# Mutations in a nanobody directed at a Variovorax response regulator

The target is a response regulator of citrate/malate metabolism from an unclassified Variovorax.

Target sequence, possibly a single domain: MPLITFVAEDSEIVLDALIQALERLVQARVIGTATTAADSIAWLVANAEEWDLAVIDLYLNQGTGLEILTAVAERLPWQRVAILAIDPADPVRETCLSLGANAVFDKSTQLESFIEFCGRAGKSASTL

Starting nanobody, numbered sequentially along the chain: QVQLQESGGGLVQTGGSLRLSCKASGRTSSILRMAWSRQAPGKQREFVASIPWKVPGTYYSGSVKGRFTVSRDNAKETVYLQMNDLKPEDSAVYYCAARVGDDDYTYPNDYKYWGRGTQVTVSS

Backbone model:
Amino acid sequence: MPLITFVAEDSEIVLDALIQALERLVQARVIGTATTAADSIAWLVANAEEWDLAVIDLYLNQGTGLEILTAVAERLPWQRVAILAIDPADPVRETCLSLGANAVFDKSTQLESFIEFCGRAGKSASTL
Amino acid sequence: QVQLQESGGGLVQTGGSLRLSCKASGRTSSILRMAWSRQAPGKQREFVASIPWKVPGTYYSGSVKGRFTVSRDNAKETVYLQMNDLKPEDSAVYYCAARVGDDDYTYPNDYKYWGRGTQVTVSS
Repeated sequence: MPLITFVAEDSEIVLDALIQALERLVQARVIGTATTAADSIAWLVANAEEWDLAVIDLYLNQGTGLEILTAVAERLPWQRVAILAIDPADPVRETCLSLGANAVFDKSTQLESFIEFCGRAGKSASTL
Repeated sequence: QVQLQESGGGLVQTGGSLRLSCKASGRTSSILRMAWSRQAPGKQREFVASIPWKVPGTYYSGSVKGRFTVSRDNAKETVYLQMNDLKPEDSAVYYCAARVGDDDYTYPNDYKYWGRGTQVTVSS
């Protein structure tokens, strides 16, 4: 089964690249996207049992990925949230993890680690 | 290693209040998030409330929102659950859990350390 994926990203170019990478390299199916925190929260809450992976750009033009994280901090056991950011410093990384992110990646330097993370999410099922 | 010990459970009448405590010890600097879960006999363990250790925020299940308050005191390395307007369906063993930062990308949203639990019984 494909990894059912939501992406929050306000750059059309970056979003297209993320979708291509997710669908071709991870066998994901991106079924939702949004460009603002408010629209992302609305989608994720309305589809609370339908997604396996949320890929969230930390800095959006309207709102932040931290708002989205807060809204889905407690979720179904298999649902994973990955934060993408430019040069995430340790305090930012720790904040994201504390708010419930499963991982934080530098969107410019850690693509391979991000893809590996997504592959593990797509092959795992909740056991507890 | 993180060890968690709950206290404050007991017997209370419907409409009453209890305050649970969970003392953390060991490598508590690694804690990112603390949670309360509960398990009634014959039912699956369910999420009650959680609180990030180092940043503001609180999170509640729908069944307890408005009645329960989770809080923390980092200096005492303790998380609390204030339970008000208790109902018979709140009767359960209540567990404290900790999510720590030295974990890898464990699936699902893994709380690695758990306490032994404290019994809460709400009588009619």

All structures and binding effects described here are computed and await experimental confirmation.

1. The first candidate, L32D/K54Q, puts an acid in place of a CDR1 leucine and removes a positive charge from CDR2. The starting nanobody cannot be placed reliably on the target, so neither original residue has known contacts. As a result of L32D/K54Q, predicted affinity decreases. The candidate's placement is also uncertain, and the starting sequence is retained.

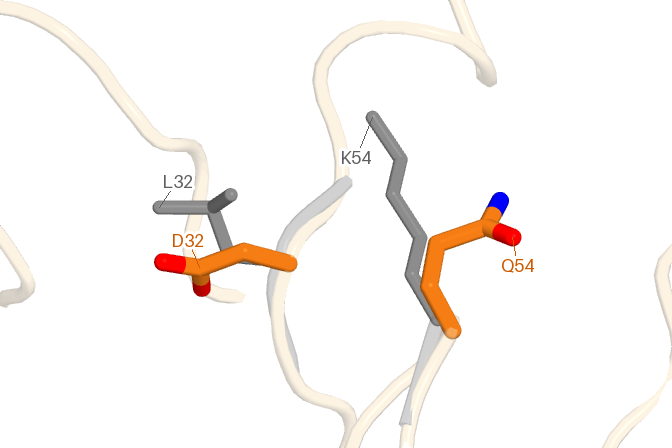
L32D/K54Q, with old side chains in gray and new ones in orange; target residues, blue in these close-ups, are here too distant to be drawn. In every panel, a dashed line is a polar contact in that particular model; the text counts only contacts that most of the models share.

2. V55P replaces a CDR2 valine, which has no assignable partner, with proline, whose ring restricts the backbone. With the binder modified in this way, its computed affinity falls. No dependable complex emerges to explain why, and the mutation is set aside.

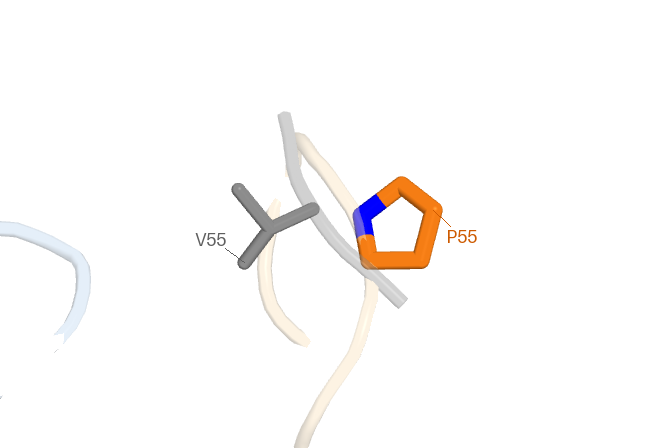
V55P, with no target residue near enough to be drawn.

3. L32A shortens the CDR1 leucine, whose contacts are undefined, to a methyl side chain. There is reason to expect that L32A makes binding weaker. Lost hydrophobic bulk would fit both this result and candidate 1, although neither supplies a trustworthy structure to test the idea. L32 stays.

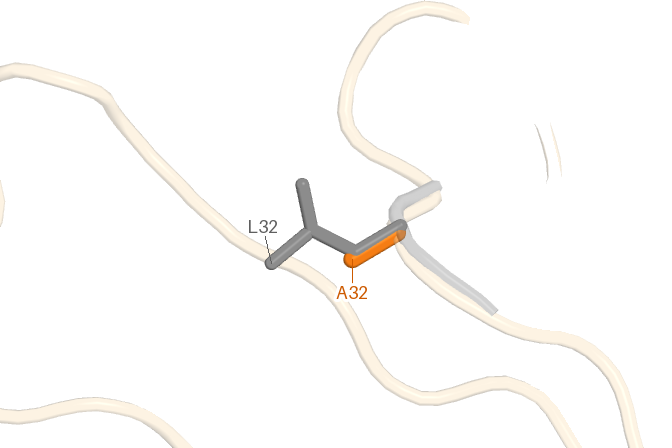
L32A, with no target residue within drawing distance.

4. K54G/Y107F removes a lysine side chain from CDR2 and a tyrosine hydroxyl from CDR3, neither with an established contact. Incorporating the pair is predicted to reduce affinity. The binding arrangement remains unresolved, the two effects cannot be separated, and both mutations are dropped.

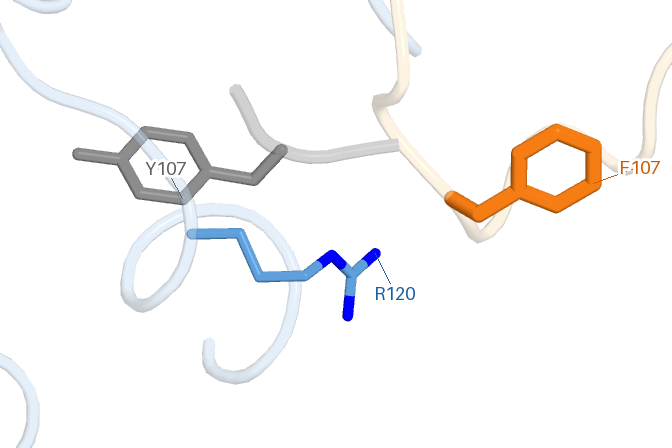
Y107F, shown with target R120.

5. Y105E exchanges an aromatic CDR3 residue, again without known partners, for a flexible acid. Grafting it onto the best design so far, still the starting sequence, loosens the modelled grip on the target. No reliable contacts account for the loss, and Y105 is kept.

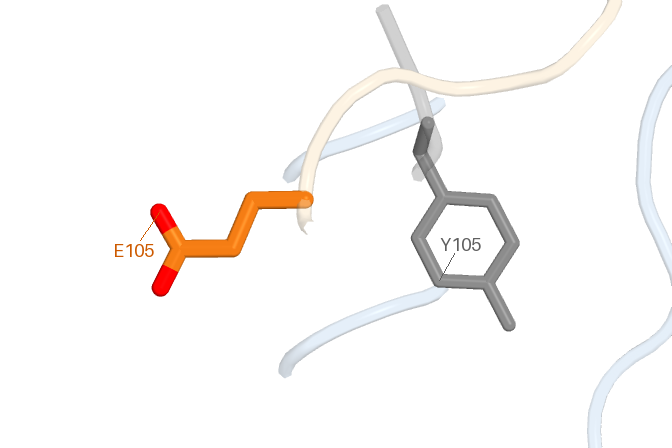
Y105E, with no target residue close enough to appear.

6. L32I/S50N moves the branch point of the CDR1 side chain and enlarges a CDR2 serine to an amide. What the original residues touch is uncertain. As a result of these mutations, expected affinity decreases. Position 32 stays hydrophobic here, but with a second mutation present and no secure placement, the cause is open. Neither is adopted.

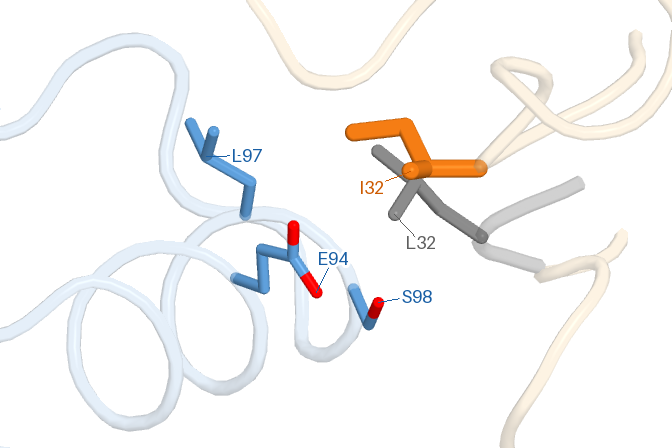
L32I, shown with target E94, L97 and S98.

7. S50G/Y105F strips the side chain from the same serine and the hydroxyl from a CDR3 tyrosine, both still without defined contacts. The binder so modified falls in predicted affinity. Its position on the target is too doubtful to suggest a reason, and the starting sequence remains the best design so far.

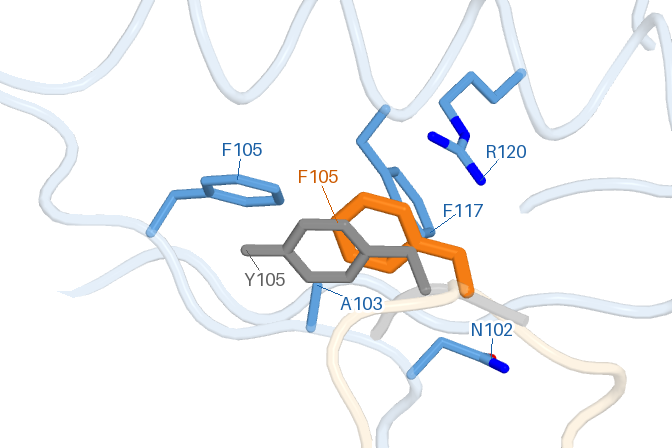
The binder's Y105F, shown with target N102, A103, F105, F117 and R120.

8. T106E replaces a short, branched CDR3 residue of unknown contacts with a longer, negatively charged one. There is reason to expect that T106E makes binding much stronger. The nanobody now takes a defined position, with E106 just grazing target W78, R80 and S124. An acid may suit the neighborhood of R80, but such light contacts do not by themselves explain so large a gain. T106E is carried forward.

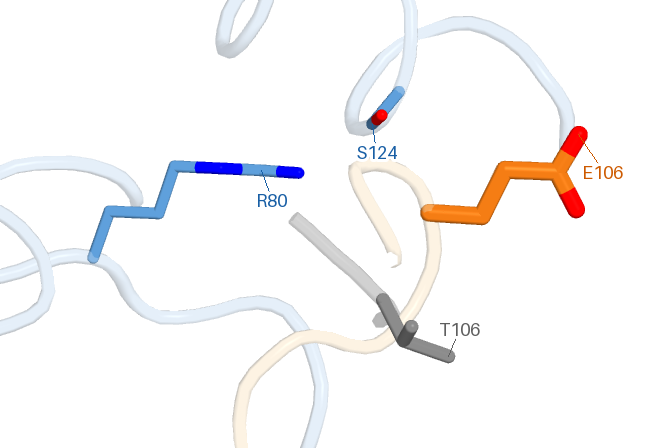
T106E, shown with target R80 and S124.

9. V55P/D102T alters both CDR2 and CDR3. In the best design so far, V55 rests against T95, S98 and L99 of a target helix, while D102 has no lasting contact. Incorporating the pair is predicted to reduce affinity sharply, and the complex is no longer well defined. Either mutation might disturb the shape of its loop in this sequence, and neither is kept.

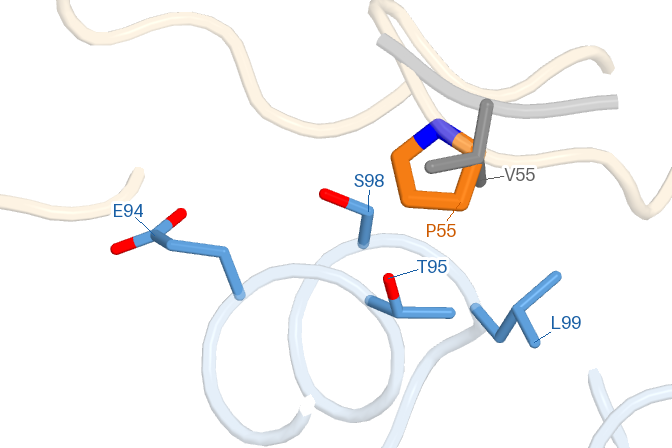
V55P, shown with target E94, T95, S98 and L99.

10. V55P/P108T introduces a proline where CDR2 meets that helix and removes a CDR3 proline that lies against target R80. Grafting the pair onto the best design so far greatly loosens its predicted grip. No new contacts can be assigned with confidence. Changing the backbone constraints of two contacting loops may be responsible, and the candidate is discarded.

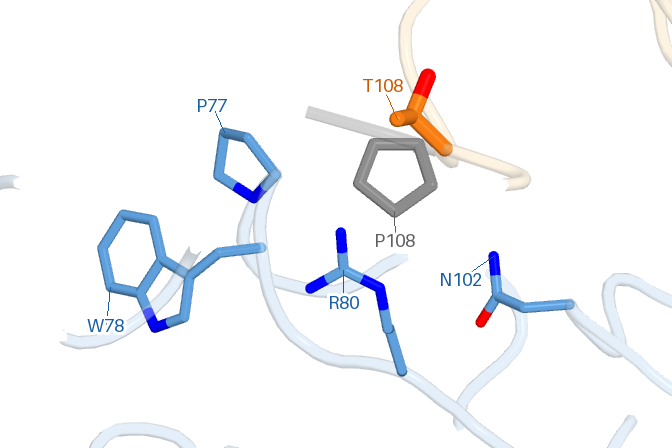
P108T, shown with target P77, W78, R80 and N102.

11. V55P/Y59A combines the same proline with removal of a CDR2 aromatic ring that leans on target E74. As a result, computed affinity decreases steeply and the binder loses its defined position, so the pair is rejected. Lost packing on E74 is one possible cause. V55P is common to candidates 9 to 11, but it is not tested alone in this background.

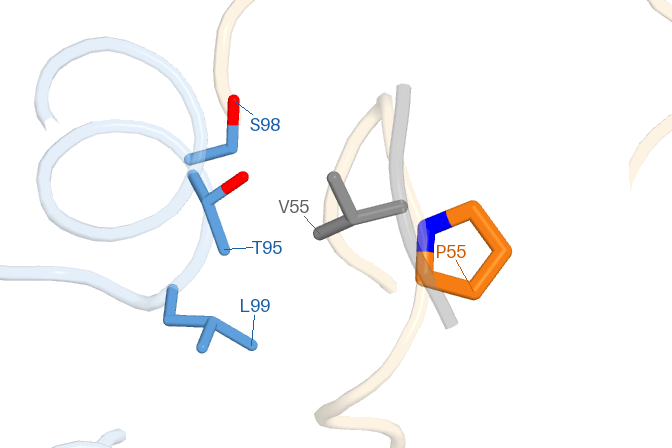
V55P, shown with target T95, S98 and L99.

12. S50D/D104E puts an acid in place of the CDR2 serine that hydrogen bonds to target E74, and lengthens a CDR3 acid that has no persistent partner. Through these mutations, predicted affinity falls a long way. The new complex is too uncertain to inspect, but repulsion between binder D50 and target E74 is a reasonable inference, without excluding a role for D104E. Both original residues stay.

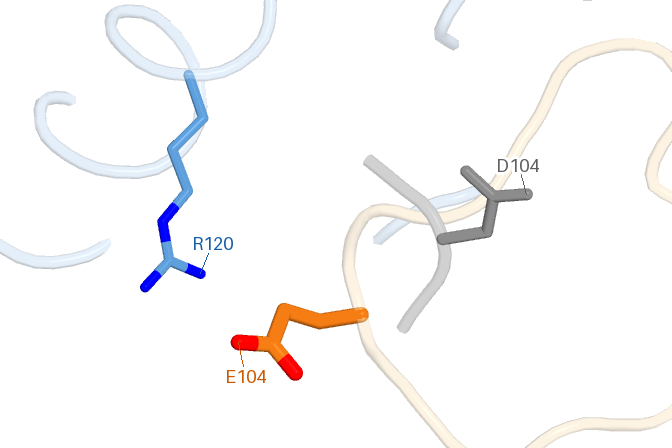
D104E, shown with target R120.

13. P108T/K112Q replaces the CDR3 proline lying against target R80 and neutralizes a CDR3 lysine that makes no regular contact. There is reason to expect that the pair makes binding much stronger. T108 only brushes target R80 and N102, and Q112 finds no stable partner, so the notable changes lie elsewhere. Binder L32 and P52 now pack against target L97 and S98, respectively, and binder R33 hydrogen bonds to the backbone of S98. Meanwhile, binder V55 leaves S98, and binder Y105 gives up its backbone hydrogen bond to target R80 and its packing on target R120. A freer CDR3 backbone, or less positive charge facing an arginine-rich surface, may let the nanobody settle differently. Neither mutation can take the credit alone, and both are carried forward.

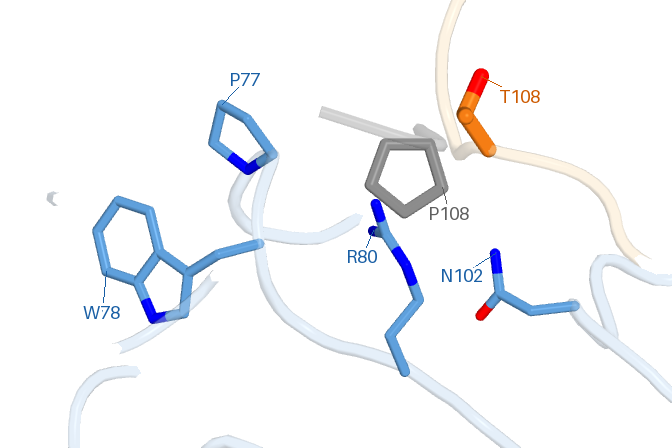
P108T, shown with target P77, W78, R80 and N102.

14. N109Y exchanges a small CDR3 amide for a bulky aromatic group. N109 lies against target R75 and hydrogen bonds to R75, N102 and the backbone of L76, P77 and Q79. Incorporating N109Y is expected to reduce affinity severely, and no reliable placement survives. Asparagine can donate and accept hydrogen bonds within a tight loop, where tyrosine probably neither fits nor reproduces the network. N109 is retained.

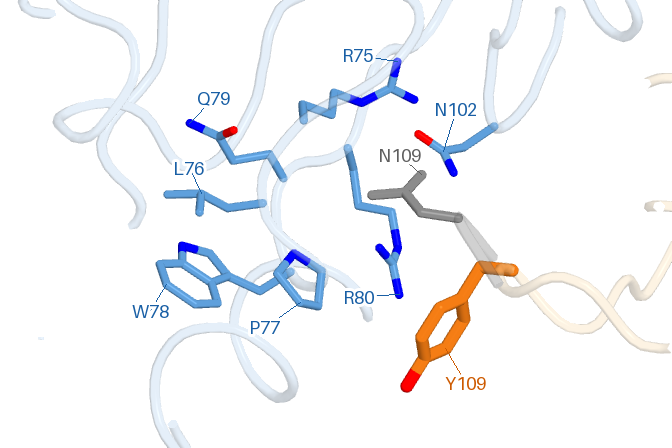
N109Y, shown with target R75 through R80 and N102.

15. V55P/G101L/D102T replaces the CDR2 valine, now resting on target T95 and L99, along with two CDR3 residues that lack consistent contacts. Grafting these onto the best design so far improves its predicted grip. P55 packs against target T95, S98 and L99, L101 lightly meets target L97, and T102 remains without a partner. The backbone of binder L32 gains a hydrogen bond to target S98, while binder Y105 and E106 settle against target L97 and A103, respectively. Binder Y107 loses its packing on L97 and its backbone hydrogen bonds with target N102. A closer fit along the helix may outweigh those losses. The contrast with candidate 9 suggests that the effect of V55P/D102T depends on G101L, on the inherited P108T/K112Q, or on both. All three mutations are kept.

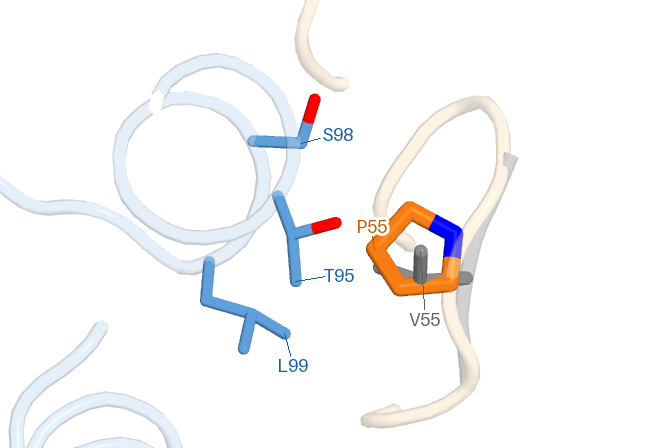
V55P, shown with target T95, S98 and L99.

16. R99F substitutes an aromatic ring for a CDR3 arginine that only skims target L97, G100, A101 and N102. As a result of R99F, predicted affinity decreases greatly. F99 makes no sustained contact, and although binder S50 gains packing on target E74, binder R33 loses its hydrogen bond to the backbone of target S98. The arginine may help to organize the surrounding loops, a role its light contacts would conceal. The mutation is not adopted.

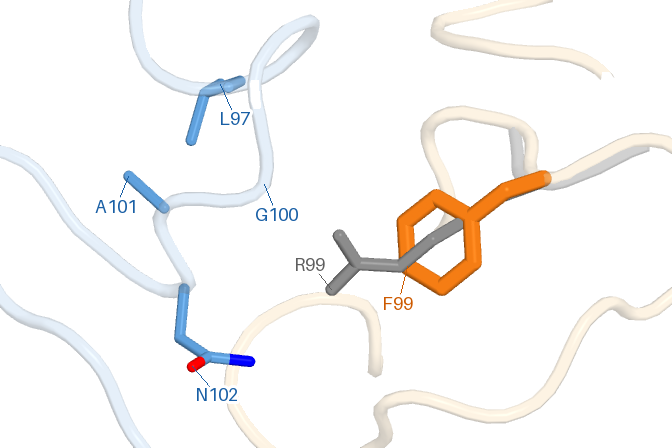
R99F, shown with target L97, G100, A101 and N102.

The best design overall is candidate 15, which carries V55P/G101L/D102T/T106E/P108T/K112Q. It has a confidently modelled interface and is predicted to bind far better than the starting nanobody.

Final sequence: QVQLQESGGGLVQTGGSLRLSCKASGRTSSILRMAWSRQAPGKQREFVASIPWKPPGTYYSGSVKGRFTVSRDNAKETVYLQMNDLKPEDSAVYYCAARVLTDDYEYTNDYQYWGRGTQVTVSS

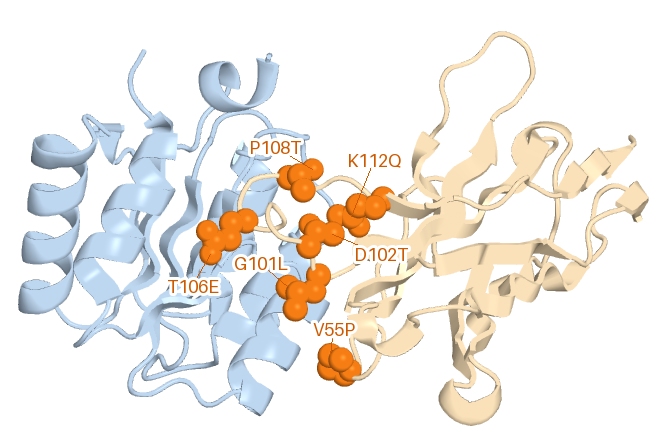
The final complex, with the target in pale blue, the binder in pale orange and the side chains that differ from the start as orange spheres.

The predictions favor a binder that meets the target's loops with polar groups and its helix with mostly nonpolar ones. Target E74 takes a salt bridge from binder R33, hydrogen bonds from S50 and Y111, and aromatic packing from F47, Y59 and Y111, with Y59 also bonding to its backbone. Nearby, a compact amide at binder position 109 engages target N102 and the backbone of L76, P77 and Q79. Along the target helix from E94 to L99, binder L32, P52, P55 and Y105 supply the packing, while K54 pairs with E94 and R33 bonds to the backbone of S98.

In CDR3, the predictions favor glutamate over threonine at position 106, the only gain traced to a single mutation, although its final packing on target A103 and F117 does not show a need for the charge. They also favor T108 together with Q112. The backbones of binder Y107 and T108 hydrogen bond to target R80 and N102, respectively.

The predictions argue against an aromatic ring in place of binder N109 or R99, a shortened side chain at position 32 and an acid at position 105, the last two tested only in the starting sequence. An acid at position 50 and loss of the ring at position 59 also look unfavorable, though that evidence comes from paired mutations. Proline at position 55 is favored only in the final combination, so it should be judged together with the loops around it.